# Mutating a nanobody against an acyl carrier protein

The target is an acyl carrier protein from Acidobacteriota: MSDKTVAERVIRVFADFKKVPAEEITMDTTFEELGFDSLDGLNLVFELEEEFDLTIPDDRVASMKGVRQAVEGIEALLDAKEKGIDVNAAAMDEFKKQQAGAGSKKVDEGSEPA

The starting nanobody, numbered sequentially along its chain: QVQLVESGGGLVQAGGSLRLSCAASGSISNAVREGWYRQAPGKQRELVATIRSSGRLRYADSVKGRFTISRDNAKNTVYLQMNSLKPEDTAVYYCRHYAIEDDEPVTYWGQGTQVTVSS

All structures here are predicted, and the binding outcomes are computed from them rather than measured.

1. Where does the R52G variant land relative to the starting design in predicted binding? Far below it. The binder's R52, in CDR2, forms salt bridges with target E47 and E50 and a hydrogen bond to target N43. Glycine has no side chain to reach these helical residues, and the variant cannot be placed reliably on the target.

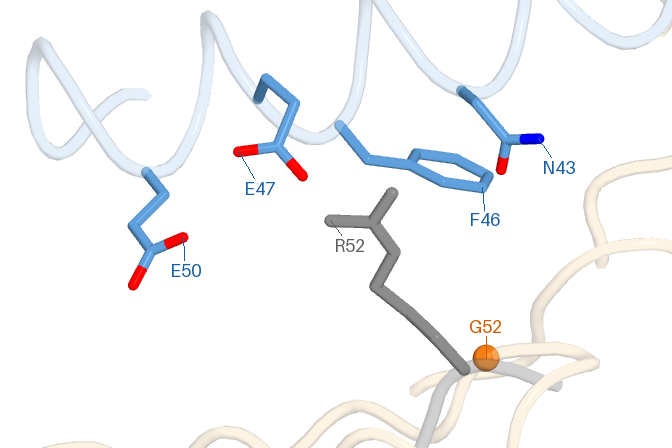
R52G beside target N43, F46, E47 and E50, with the old side chain gray, the new one orange and target residues blue. These views use one predicted model apiece and draw its polar contacts as dashes; the description keeps to bonds found in a majority of the models.

2. Is R58T predicted to harm binding? Yes, severely. The binder's R58, also in CDR2, pairs with target E49 and D53 and hydrogen-bonds to the backbone of target L54. Threonine is short and neutral, probably unable to replace these links, and no dependable complex emerges.

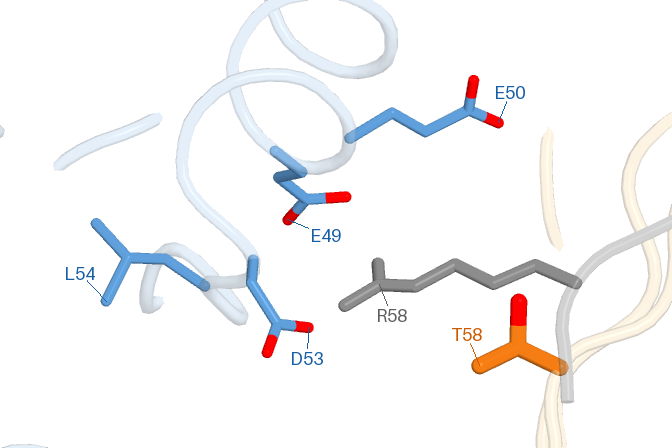
R58T with target E49, E50, D53 and L54.

3. Does I100W make the binder bind better in the model? No, much worse. The binder's I100, in CDR3, rests against target S38 and L39. With tryptophan the binding arrangement becomes uncertain, perhaps because the large ring does not fit there.

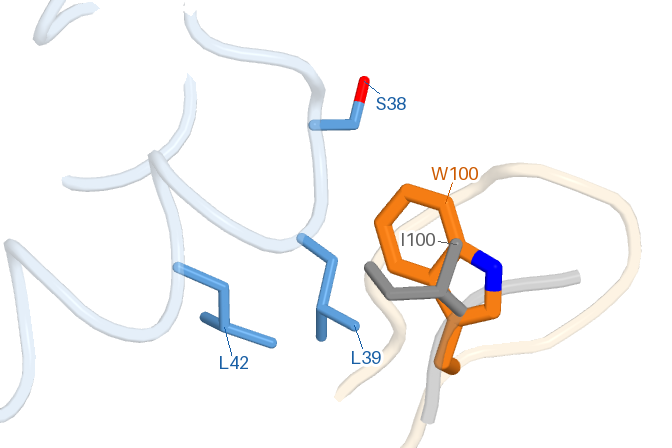
I100W with target S38, L39 and L42.

4. Compared with the current lead, still the starting design, has R52Q improved predicted binding? No, it has declined sharply, with no reliable placement. Glutamine can donate hydrogen bonds but cannot form salt bridges with target E47 and E50, which suggests that polarity alone is insufficient.

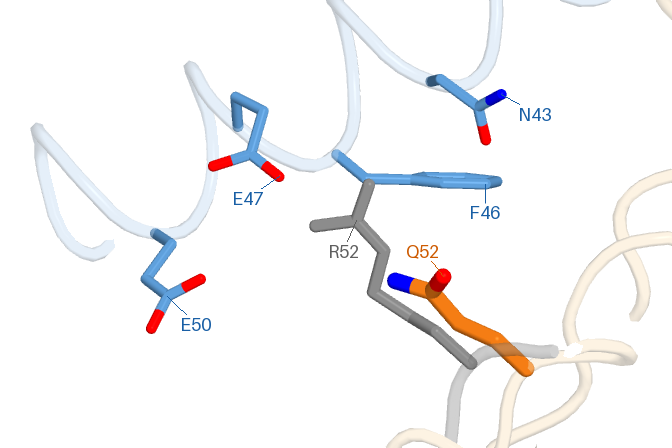
R52Q with target N43, F46, E47 and E50.

5. Where does E101A land relative to the current lead? On par in predicted binding, so it is not kept. Neither glutamate nor alanine at this CDR3 position touches the target consistently. The binder shifts and its Y98 loses a hydrogen bond to target D58, at no evident cost.

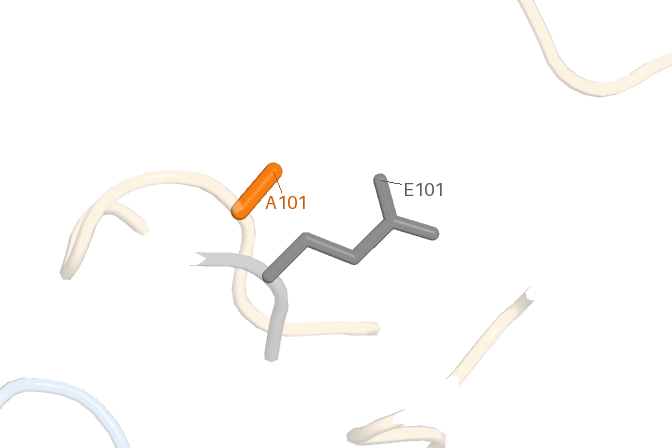
E101A, with no target residue near enough to draw.

6. Are R58Y and R96E together predicted to be harmful? Yes, very, leaving no trustworthy complex. Tyrosine removes the charge that binder R58 offers target E49 and D53. In CDR3, binder R96 forms a salt bridge with target D58, which glutamate would be expected to repel. Either mutation could be responsible.

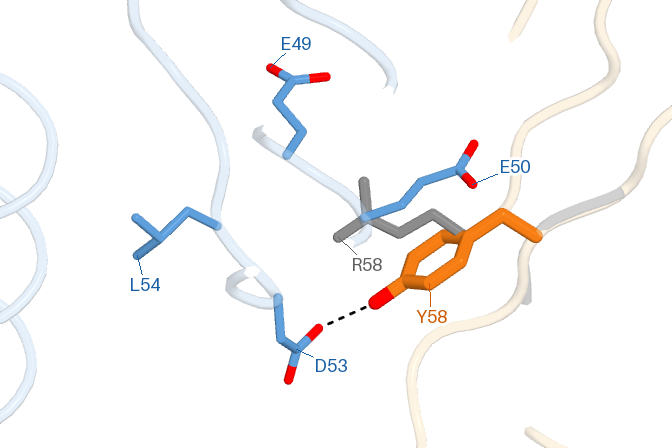
R58Y with target E49, E50, D53 and L54.

7. Does R58I strengthen modelled binding? No, it weakens it greatly, and the binder's placement is again uncertain. Isoleucine's hydrocarbon side chain can neither pair with target E49 and D53 nor hydrogen-bond to the target L54 backbone.

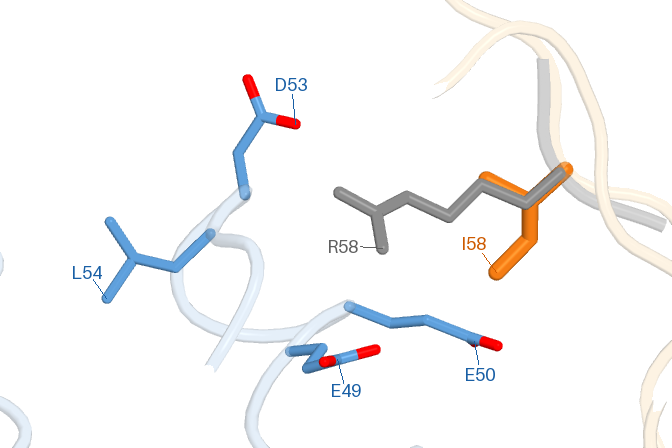
R58I laid onto the earlier design's pose, with target E49, E50, D53 and L54.

8. Has combining R58N with R96P improved predicted binding over the current lead? No, it has fallen steeply, without a credible complex. Both arginines that engage target E49, D53 and D58 are gone, and proline may also strain the start of CDR3. The trial cannot separate these effects.

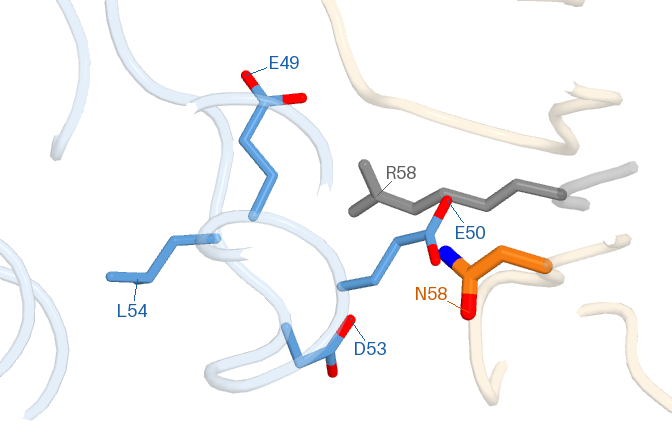
R58N with target E49, E50, D53 and L54.

9. Where does I100F stand against the current lead in predicted binding? Far below it, with no well-defined placement. Phenylalanine is hydrophobic like isoleucine, yet fares as tryptophan does. The spot beside target S38 and L39 seems to prefer a compact, branched side chain to an aromatic ring.

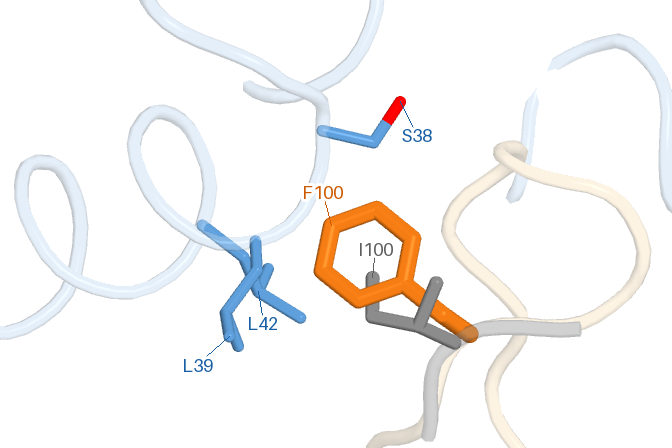
I100F laid onto the earlier design's pose, with target S38, L39 and L42.

10. Is A99Y likely to harm binding? No, it is predicted to help, and the variant becomes the current lead. Alanine and tyrosine at this CDR3 position both only graze target L42. The binder shifts, but the contacts do not explain the gain.

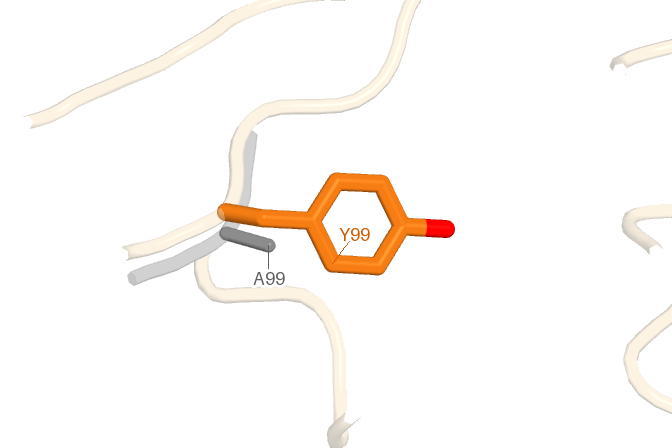
A99Y, with no target residue near enough to draw.

11. Does adding Y98W make the binder bind better? Yes, predicted binding rises, and the mutation joins A99Y in the current lead. The binder's Y98 lies against target L42 and F46 and hydrogen-bonds to target D58. Tryptophan keeps the hydrophobic contacts and gives up that bond as the binder shifts. Its broader ring may cover the nonpolar patch better.

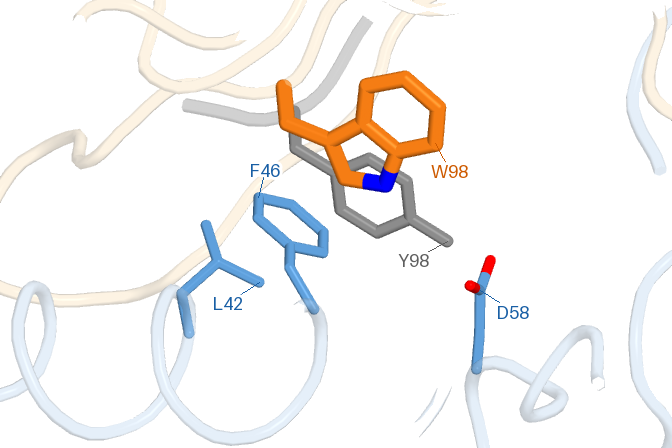
Y98W with target L42, F46 and D58.

12. Has R58N on its own improved predicted binding over the current lead? No, it has dropped a long way. In this lead, binder R58 forms a salt bridge with target D53, whereas asparagine just leans on target E50. The binder moves and its framework Y37 meets target T55, without making up the loss. As with threonine and isoleucine, arginine's charge and reach appear to be missed.

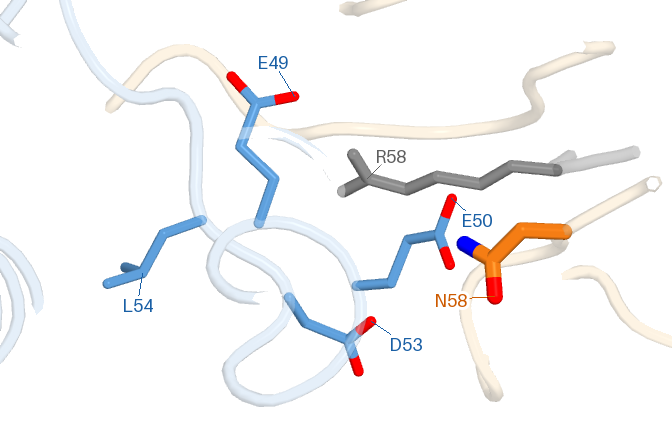
R58N with target E49, E50, D53 and L54.

13. Where does the variant with R96H and T107S land relative to the current lead? Above it in predicted binding, so both mutations are carried forward. Histidine trades binder R96's salt bridge with target D58 for a hydrogen bond and close contact. Later in CDR3, serine hydrogen-bonds to the same aspartate, which threonine only brushes. Binder W98 gains contact with target D58 and V61, and binder R58 with target E50, while binder V32 leaves target F46. A snugger fit around target D58 may explain the gain, but neither mutation can be credited alone.

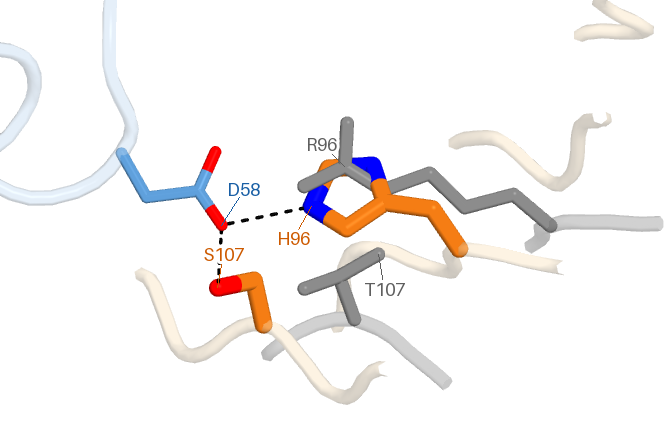
R96H and T107S with target D58.

14. Is H96Y predicted to be harmful? Yes, and histidine stays. Tyrosine still hydrogen-bonds to target D58 but lacks histidine's close packing. The binder shifts, its R52 gaining a hydrogen bond to target N43 and its framework W109 losing one to target D58. The longer ring may disturb the fit around the aspartate.

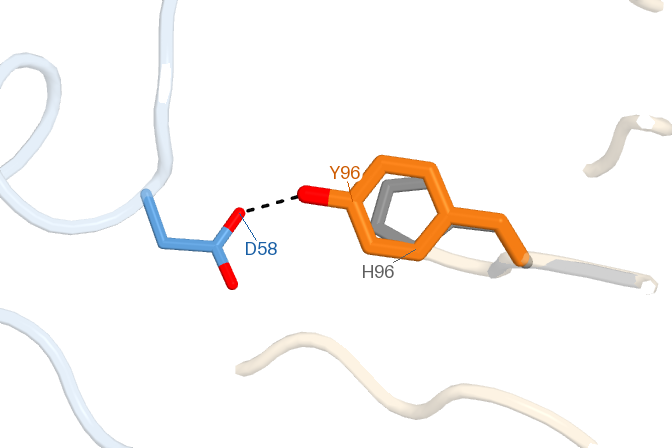
H96Y with target D58, the old binder laid onto the new pose.

15. Does D103S improve modelled binding? No, it stays about the same, and the current lead stands. The binder's D103, in CDR3, hydrogen-bonds to target S38 through both backbone and side chain, while serine keeps only the backbone bond. The binder shifts, and its R58 loses the bond to the target L54 backbone. Neither lost bond seems essential.

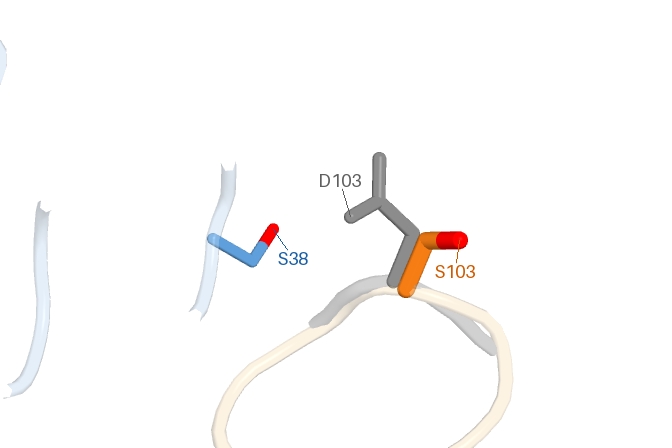
D103S with target S38, the old binder laid onto the new pose.

16. Compared with the current lead, has R52F improved predicted binding? No, it has declined. Phenylalanine preserves binder R52's contact with target F46 but not its salt bridges with target E47 and E50. The binder moves, and its R58 lets go of the target L54 backbone. Lost charge is the likely cause, as with glycine and glutamine. The drop is milder here, though the lead also differs.

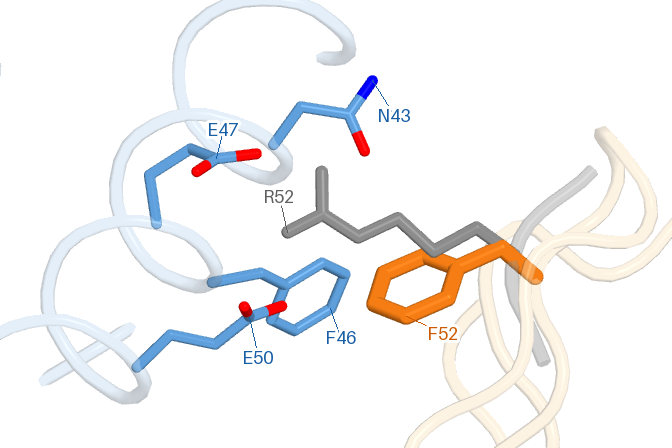
R52F with target N43, F46, E47 and E50.

17. Where does the variant with R33Y and H96R land in predicted binding? Far below the current lead. In CDR1, tyrosine keeps binder R33's contact with target F46 but loses its salt bridge with target E49. Arginine at binder position 96 replaces histidine's contacts with a salt bridge to target D58 and a hydrogen bond to the target I56 backbone. The binder shifts, and its framework Q44 bonds to the target G84 backbone. Losing either the E49 pairing or histidine's fit could contribute.

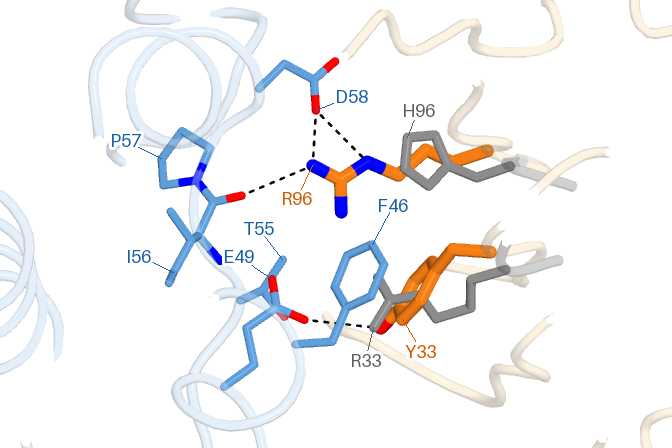
R33Y and H96R with target F46, E49, T55, I56, P57 and D58.

The best design is that of trial 13, carrying R96H, Y98W, A99Y and T107S. Its complex is modelled with confidence, and it is predicted to bind far better than the start.

Its sequence is: QVQLVESGGGLVQAGGSLRLSCAASGSISNAVREGWYRQAPGKQRELVATIRSSGRLRYADSVKGRFTISRDNAKNTVYLQMNSLKPEDTAVYYCHHWYIEDDEPVSYWGQGTQVTVSS

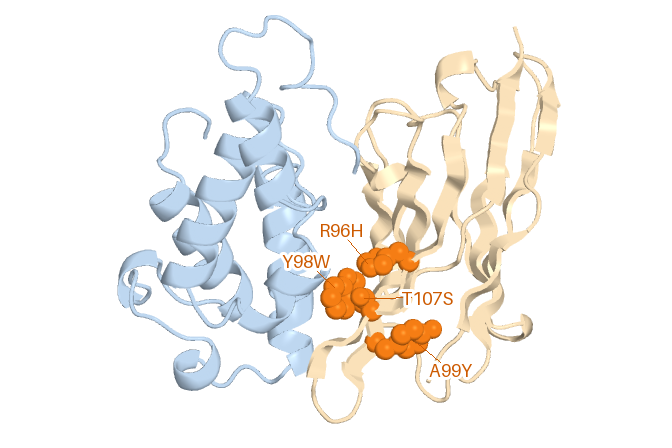
The whole final complex, target pale blue and binder pale orange, with side chains that differ from the start as orange spheres.

For this target, the predictions favor positive charge facing its acidic E47, E49, E50 and D53. Binder R52 and R58 have the strongest support, since every replacement tried lowers predicted binding. Binder R33 and R56 also form salt bridges, but neither is tested alone.

On the target's hydrophobic L39, L42, F46 and V61, the predictions favor tryptophan at binder position 98 and compact isoleucine at 100, with binder V32 and P105 adding contact. Around target D58 they favor hydrogen-bond donors that fit closely: binder H96 and S107, alongside W109. Tyrosine is preferred to alanine at binder position 99 for unclear reasons, while 101 and 103 tolerate the small residues tried.

The changes to avoid, by these predictions, are neutral residues at binder positions 52 and 58, aromatic rings at 100 and tyrosine at 96.